Designing a nanobody against a bacterial nuclease

The target is a nuclease from a Gammaproteobacteria bacterium, possibly just one domain of it. Its binding site is largely helical, bordered by strands and loops.

Target sequence: MLAKSIYKIEAVKNIYSGDDLILLLDLGHDGLYRLTRCRLVGVDAPSTFNNDNEEAINLKNFVSKALNSSSDAYVEVSSYLNNSWLVTLYTKDKETQAYISLNQVLINNGYVFNKRPR

Starting nanobody: QVQLQESGGGLVQAGGSLRLSCAASGISTSYYAMAWYRQTPGKQRERIAIINVAGYTRYVDSVKGRFTISRDDAKNTMYLQMNSLIPEDTAVYYCNLLDTRGDGGVDFWGRGTQVTVSS

Predicted structure:
Amino acid sequence: MLAKSIYKIEAVKNIYSGDDLILLLDLGHDGLYRLTRCRLVGVDAPSTFNNDNEEAINLKNFVSKALNSSSDAYVEVSSYLNNSWLVTLYTKDKETQAYISLNQVLINNGYVFNKRPR
Amino acid sequence: QVQLQESGGGLVQAGGSLRLSCAASGISTSYYAMAWYRQTPGKQRERIAIINVAGYTRYVDSVKGRFTISRDDAKNTMYLQMNSLIPEDTAVYYCNLLDTRGDGGVDFWGRGTQVTVSS
Repeated sequence: MLAKSIYKIEAVKNIYSGDDLILLLDLGHDGLYRLTRCRLVGVDAPSTFNNDNEEAINLKNFVSKALNSSSDAYVEVSSYLNNSWLVTLYTKDKETQAYISLNQVLINNGYVFNKRPR
Repeated sequence: QVQLQESGGGLVQAGGSLRLSCAASGISTSYYAMAWYRQTPGKQRERIAIINVAGYTRYVDSVKGRFTISRDDAKNTMYLQMNSLIPEDTAVYYCNLLDTRGDGGVDFWGRGTQVTVSS
């Protein structure tokens, strides 16, 4: 019996854009991990499909750096869809030692649906 | 303790240039949109340039093409390159880390640096 919605991030396997990633998630049963495509709920990041979109690439790199420099990161799942999980991504801020929602950081920087980047 | 320290202000002749710096300590700038404001006596503080976490920039019309905001998060520092200065640019310039974390925290502000442009 389970209702767990919070999973530790074991590894970042790929980052396609600021809101579209593949993560290795720790399912909480020693040695049981899931390679999971994750989309950040509430976030609309610009596509990196066109390599001359510097903003999209910079945003992708921001998310990558935040995950790679954090000593602790996890997801909270909002929806378990067939092709991807909709998640809130949390990282530990190295300066303040507080957990920060990367979703909220991106939202507050203008990466929301029906809105231009700020 | 979070501190922002502006530097690079001073007196300059019209047509000249200055580069302002804002160094942050006690906080990582990488999670924040950052901005420059300026204030002349008797007026409200005006945001003149902003740069978000992805490097996207916006400027008020009065400084477009003359001022350039940039960031170096590895050094926890933001810059404002000010070219083609005019006497109307005379003001106290403040750096600001905007509360982009959404946790009910406060904006962080520097103490300001004076820029004076003489005719």

Numbering runs sequentially along each chain and follows no antibody scheme. All structures and effects here are computed predictions, not measurements. Each candidate alters the reference, the best design so far, and is compared with it.

1. The thing to know about G26N+Y31K is that it weakens predicted binding, leaving no reliable pose. The binder's Gly26 is peripheral, but its Tyr31 rests against the target's Phe62, Asp93, Ile100 and Leu102. Lysine probably suits this mostly hydrophobic patch poorly.

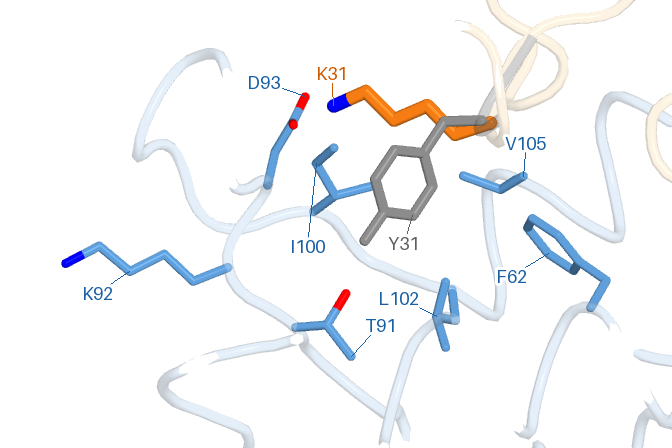
Y31K laid onto the reference pose near the target's Phe62 and Ile100, with the old side chain gray, the new orange and target residues blue. Dashes in these pictures mark polar contacts in a single prediction; the description keeps to bonds found in a majority of the models.

2. Following N52G+R101S, predicted binding falls and the pose becomes uncertain. The binder's Asn52 hydrogen-bonds to the target's Tyr111 and Asn109 backbone, which glycine has no side chain to do. Binder Arg101 only grazes the target here, making position 52 the likelier cause.

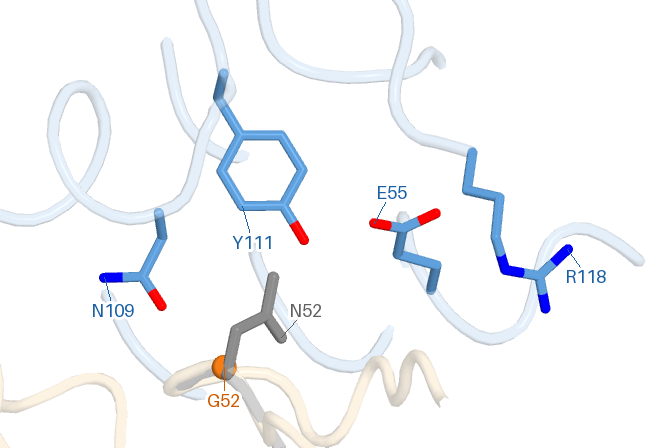
N52G beside the target's Asn109 and Tyr111.

3. For N52D+R58Y, the prediction is weaker binding than the reference, with no dependable pose. Aspartate keeps the shape of the binder's Asn52 but cannot donate a hydrogen bond to the target's Asn109 backbone. Tyrosine also replaces binder Arg58, which bonds to the target's Arg118 backbone, so either change could matter.

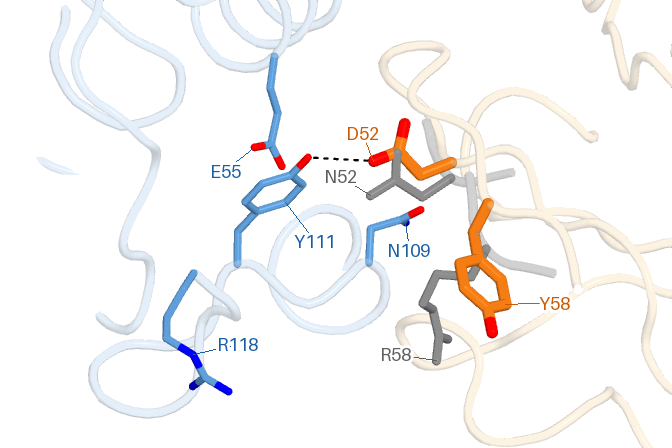
N52D+R58Y near the target's Asn109, Tyr111 and Arg118.

4. The thing to know about S30D+Y56S is that it greatly strengthens predicted binding. The binder's Ser30 hardly reaches the target, whereas Asp30 forms a salt bridge with target Lys65. Binder Tyr56 lies against the target's Glu55, Pro117 and Arg118; the smaller Ser56 stays on Glu55 and hydrogen-bonds to it. The binder also gains hydrogen bonds from Ser28 to target Glu95 and from Thr100 to target Asn109, while shedding some packing. Better polar pairing plausibly explains the gain, and both changes enter the reference.

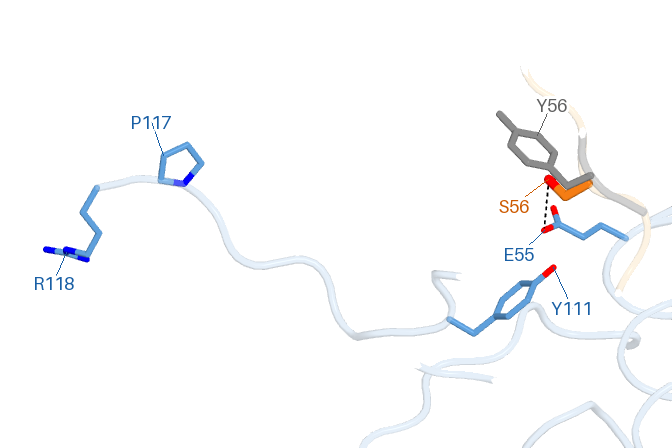
Y56S near the target's Glu55, Pro117 and Arg118.

5. Following S56Y+G102P, predicted binding drops sharply and no pose is trustworthy. Tyrosine removes the binder serine that bonds to target Glu55. The backbone of binder Gly102 hydrogen-bonds to target Asn108, and proline, rigid and lacking an amide hydrogen, may disrupt that arrangement.

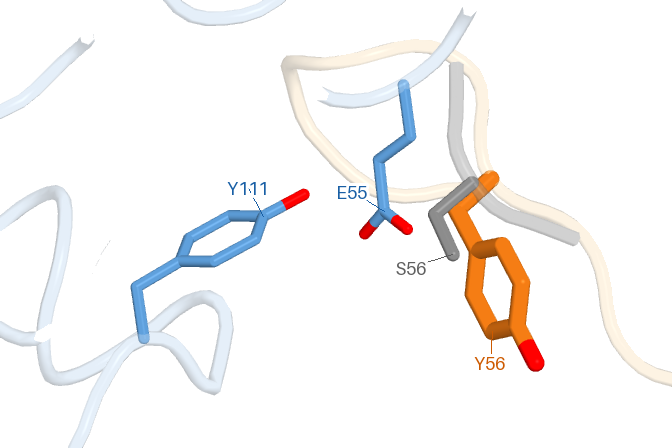
S56Y beside the target's Glu55 and Tyr111.

6. For V53I+G102F, the prediction is stronger binding than the reference. The binder's Ile53 keeps valine's contacts with the target's Phe62 and Asn109 and extends to Leu59. Binder Phe102 retains the backbone bond to target Asn108 and adds packing against target Ile100. Both appear to cover more hydrophobic surface, and both are carried forward.

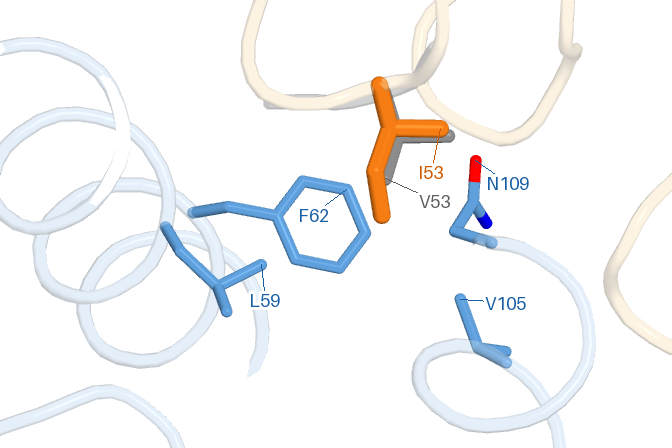
V53I among the target's Leu59, Phe62, Val105 and Asn109.

7. The thing to know about N52Q+I53V is that it greatly weakens predicted binding. The binder's longer Gln52 still touches target Asn109 but loses asparagine's hydrogen bonds, and its Val53 falls short of target Leu59. Bonds to the target's Lys65 and Asn58 also disappear, suggesting that this loop's fit affects the wider interface.

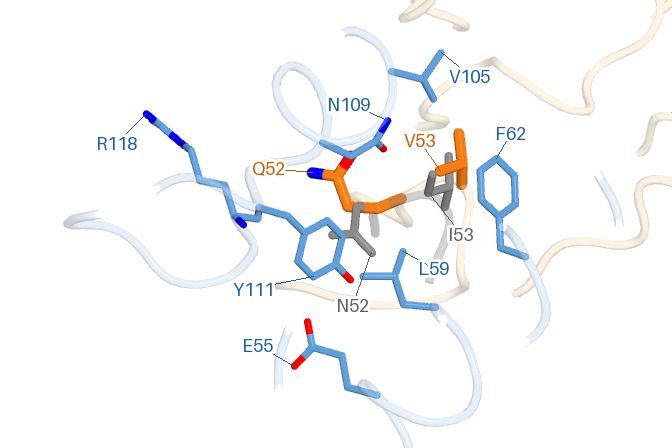
N52Q+I53V near the target's Leu59, Phe62, Asn109 and Tyr111.

8. Following I53K+F102N, predicted binding is much reduced, without a credible pose. Hydrophobic binder side chains give way to a charged and a polar one, probably poor partners for the target's Leu59, Phe62 and Ile100.

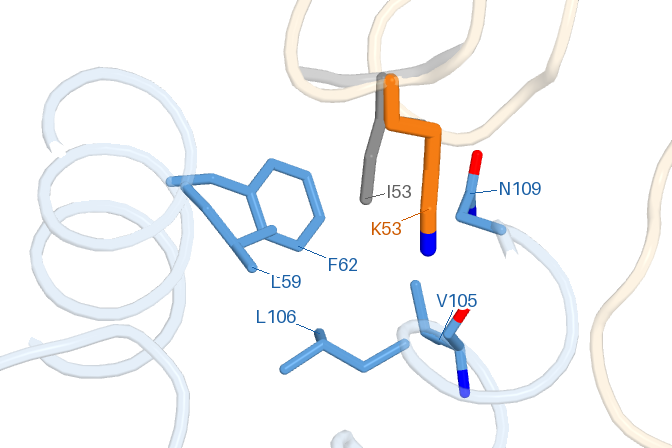
I53K laid onto the reference pose near the target's Leu59 and Phe62.

9. For I27L+R101G, the prediction is far weaker binding and an unresolved pose. The binder's Ile27 only brushes target Glu95. Its Arg101, however, now forms salt bridges with the target's Asp93 and Glu95 and lies along the target's Ile100 and Val105. Glycine offers neither charge nor packing, which likely explains the loss.

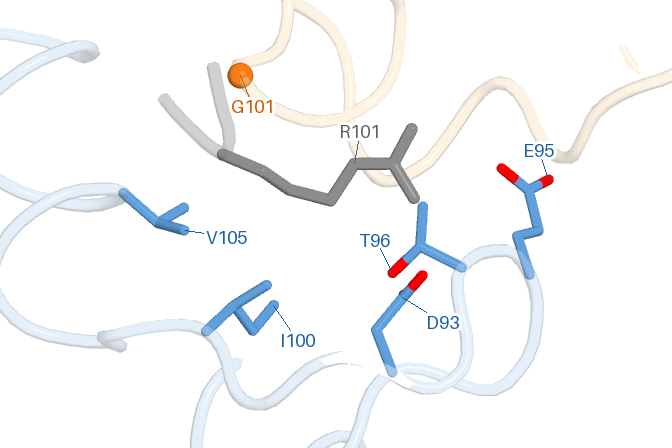
R101G laid onto the reference pose near the target's Asp93, Glu95 and Ile100.

10. The thing to know about S56L+D103S is that it weakens predicted binding. The binder's Leu56 contacts the target's Glu55 and Pro117 but gives up serine's hydrogen bond. Binder Ser103 bonds to target Gln104, which aspartate scarcely touches, yet this apparently does not compensate.

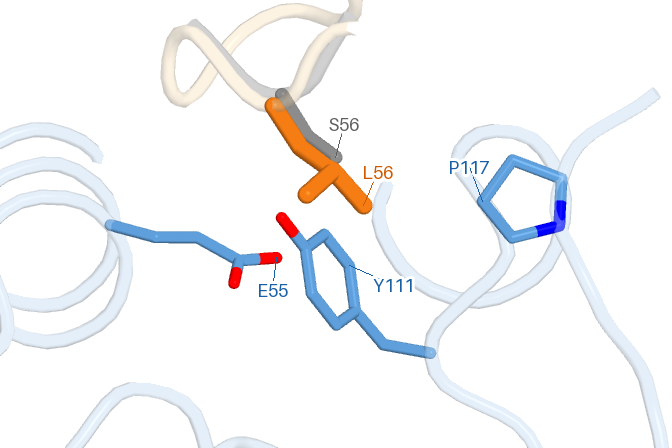
S56L beside the target's Glu55 and Pro117.

11. Following R101N+F102Y, predicted binding falls steeply. The binder's Asn101 loses arginine's salt bridges and merely skims target Asn108, while its Tyr102 holds no stable contact. Bonds from binder Asn52 to target Asn109 and binder Ser56 to target Glu55 also go, so the disturbance seems to spread beyond CDR3.

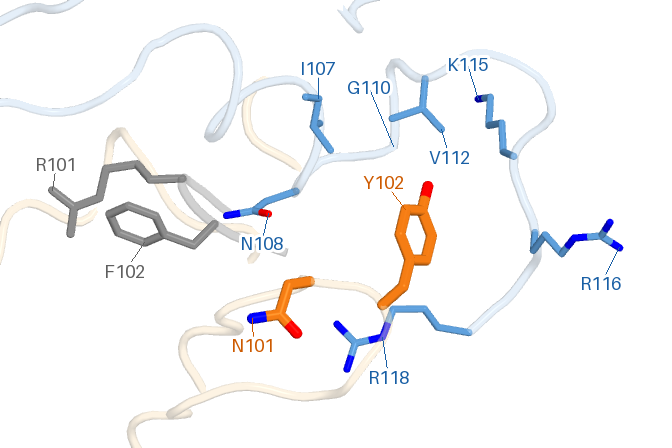
R101N+F102Y, with the old binder laid onto the new pose, near the target's Asn108 and Arg116.

12. For I27M+T100Y, the prediction is far weaker binding than the reference. Binder position 27 remains marginal. The binder's Tyr100 keeps the backbone bond to target Asn108 but loses threonine's bond to target Asn109, and binder Phe102 leaves target Ile100. The ring may be too bulky here.

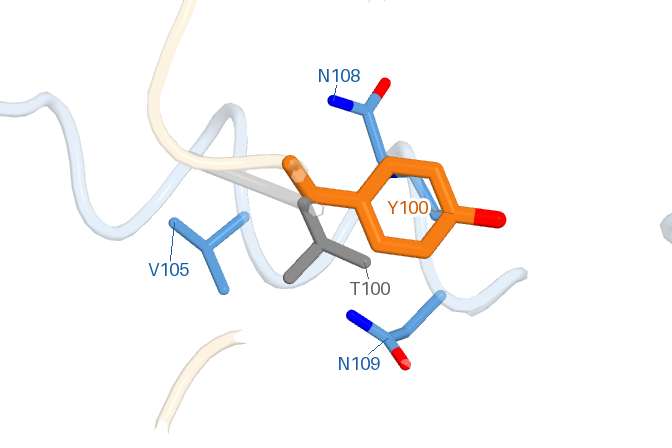
T100Y beside the target's Val105, Asn108 and Asn109.

13. The thing to know about I53V+F102T is that it greatly weakens predicted binding, with no convincing pose. Shrinking both binder side chains presumably withdraws packing from the target's Leu59 and Ile100. An earlier reference holds its pose with Val53 and Gly102, though, so size alone is an incomplete explanation.

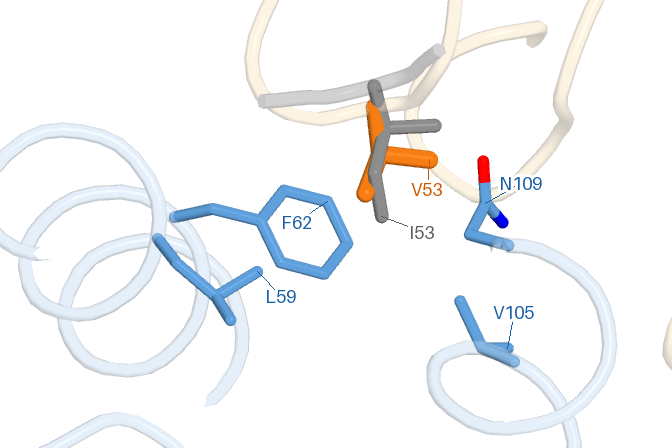
I53V near the target's Leu59 and Phe62.

14. Following I53V+S56Y, predicted binding is much reduced and the pose is in doubt. These reversions remove the binder side chains that reach target Leu59 and bond to target Glu55. The starting design has both old residues, so the contacts do not fully explain the uncertain pose.

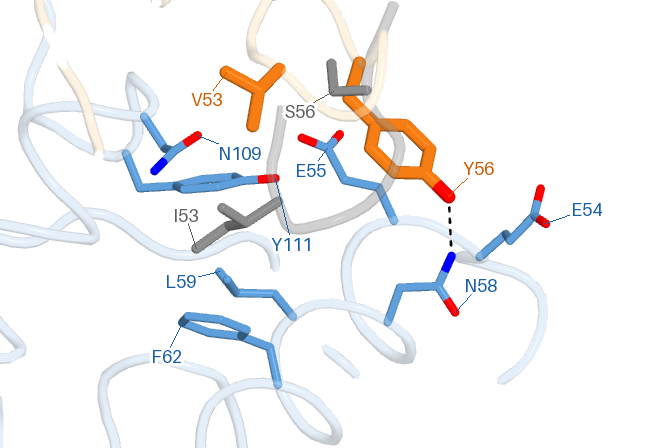
I53V+S56Y near the target's Glu55, Leu59 and Phe62.

15. For A54V+T100N, the prediction is far weaker binding, in a shifted pose. The binder's Val54 still touches target Asn58 but loses alanine's backbone bond to it and the packing against target Leu59. Binder Asn100 moves from the target's Asn109 toward its Ile100, Ser101 and Val105. The salt bridge to target Lys65 breaks, and the new contacts seem not to make up for these losses.

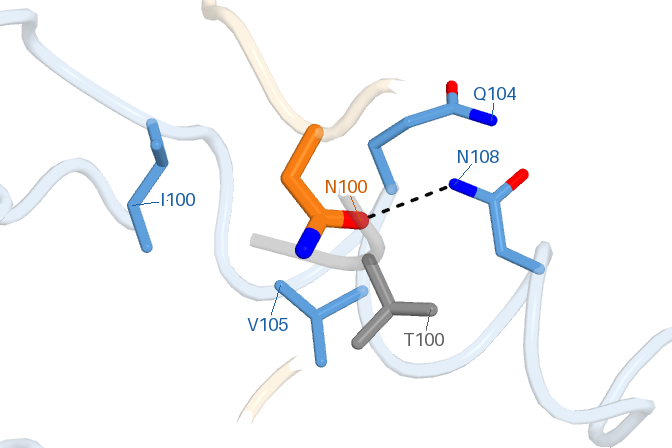
T100N, with the old binder laid onto the new pose, near the target's Ile100, Val105 and Asn108.

16. The thing to know about N52F+R101Y is that it greatly weakens predicted binding and moves the binder. Its Phe52 makes no lasting contact, and its Tyr101 leaves the target's Asp93 and Glu95 for Asn108, Asn109, Gly110 and Arg116. Bonds to the target's Lys65 and Glu55 vanish too. The original polar side chains probably help hold the binder in register.

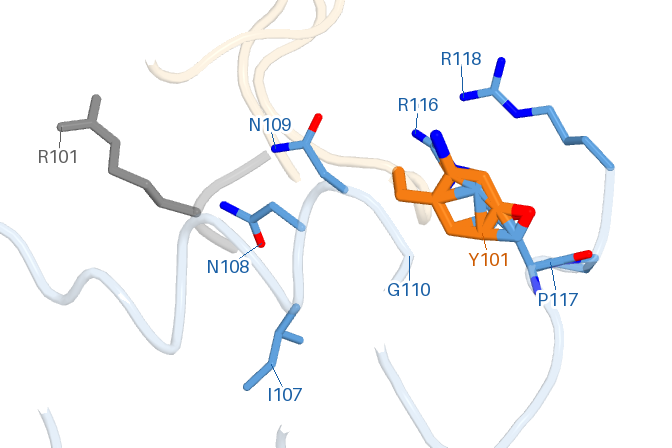
R101Y, with the old binder laid onto the new pose, near the target's Asn108, Asn109 and Arg116.

17. Following A54S+F102W, predicted binding declines sharply. The binder's Ser54 gains a hydrogen bond to target Tyr111 and keeps the backbone bond to target Asn58, though not the packing there. Binder Trp102 stays bonded to target Asn108 but leaves target Ile100. Lost packing may matter, but these modest differences hardly explain so large a drop.

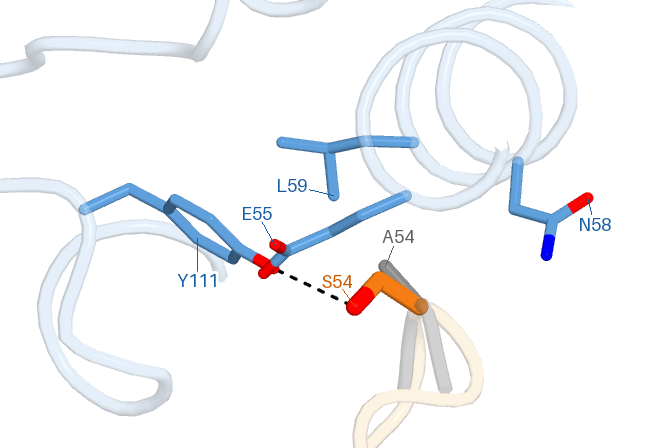
A54S among the target's Asn58, Leu59 and Tyr111.

18. For Y31R+D103E, the prediction is far weaker binding, with no reliable pose. The binder's Asp103 is peripheral, whereas its Tyr31 covers the target's Phe62, Ile100 and Val105. Like lysine earlier, arginine puts a charge on this hydrophobic patch, the likelier source of trouble.

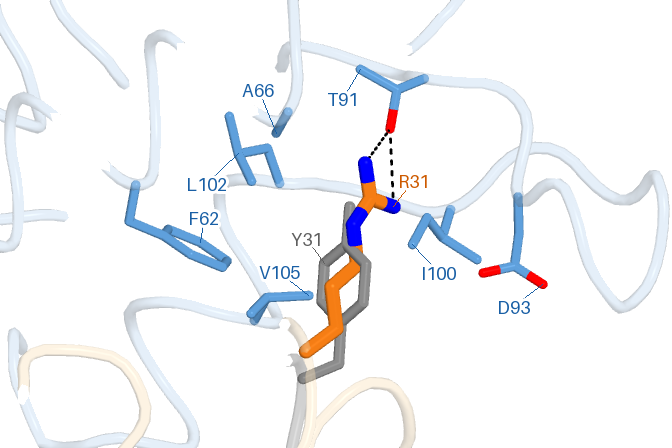
Y31R near the target's Phe62, Ile100 and Val105.

19. The thing to know about I53M+A54N is that it greatly weakens predicted binding and leaves the pose unsettled. The binder's Ile53 and Ala54 both sit against target Leu59, with backbone bonds to the target's Asn109 and Asn58 respectively. Flexible methionine and larger, polar asparagine may disturb that close fit.

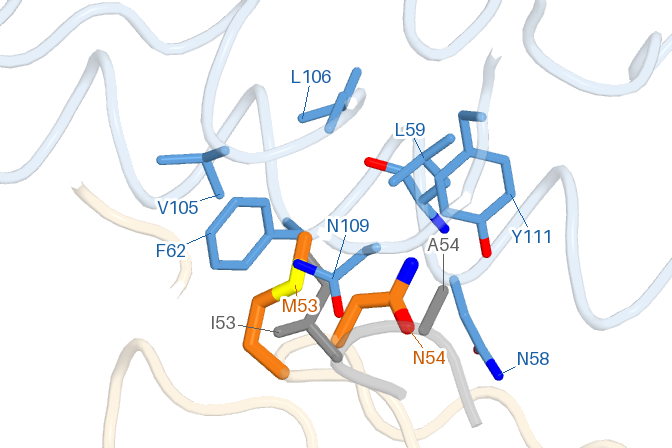
I53M+A54N near the target's Asn58, Leu59, Phe62 and Asn109.

The best design is candidate 6, carrying S30D+V53I+Y56S+G102F. It is predicted to bind far better than the start, and its modelled interface is confident.

Final sequence: QVQLQESGGGLVQAGGSLRLSCAASGISTDYYAMAWYRQTPGKQRERIAIINIAGSTRYVDSVKGRFTISRDDAKNTMYLQMNSLIPEDTAVYYCNLLDTRFDGGVDFWGRGTQVTVSS

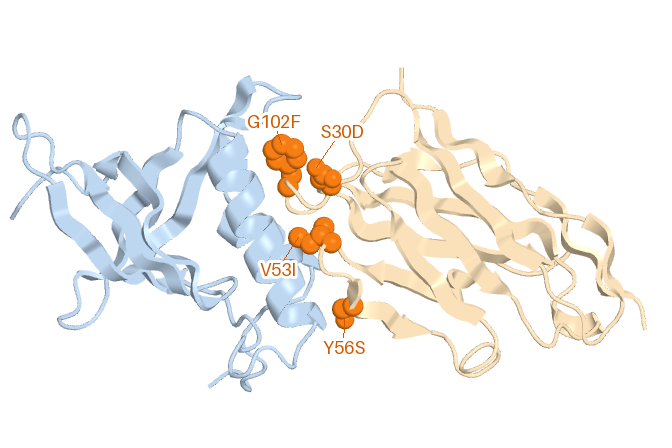
The final complex, with the target pale blue, the binder pale orange and side chains that differ from the start as orange spheres.

Because changes always come in pairs, the preferences at individual positions are inferences. The predictions favor hydrophobic cover for the target's Leu59, Phe62, Ile100 and Val105, supplied by the binder's Tyr31, Ile53 and Phe102, with a small Ala54 alongside. They favor complementary charges nearby: binder Asp30 for target Lys65, and binder Arg101 for the target's Asp93 and Glu95. They also favor short hydrogen-bonding side chains: binder Asn52 for the target's Asn109 and Tyr111, binder Ser56 for target Glu55, and binder Thr100 for target Asn109.

In the binder, the predictions argue against positive charge at 31 or 53, extra bulk at 54, 56 or 100, and replacing Asn52 or Arg101. Even close relatives of Ile53 and Phe102 appear only in candidates predicted to be weaker than their reference, which suggests that shape matters here as well as chemical class.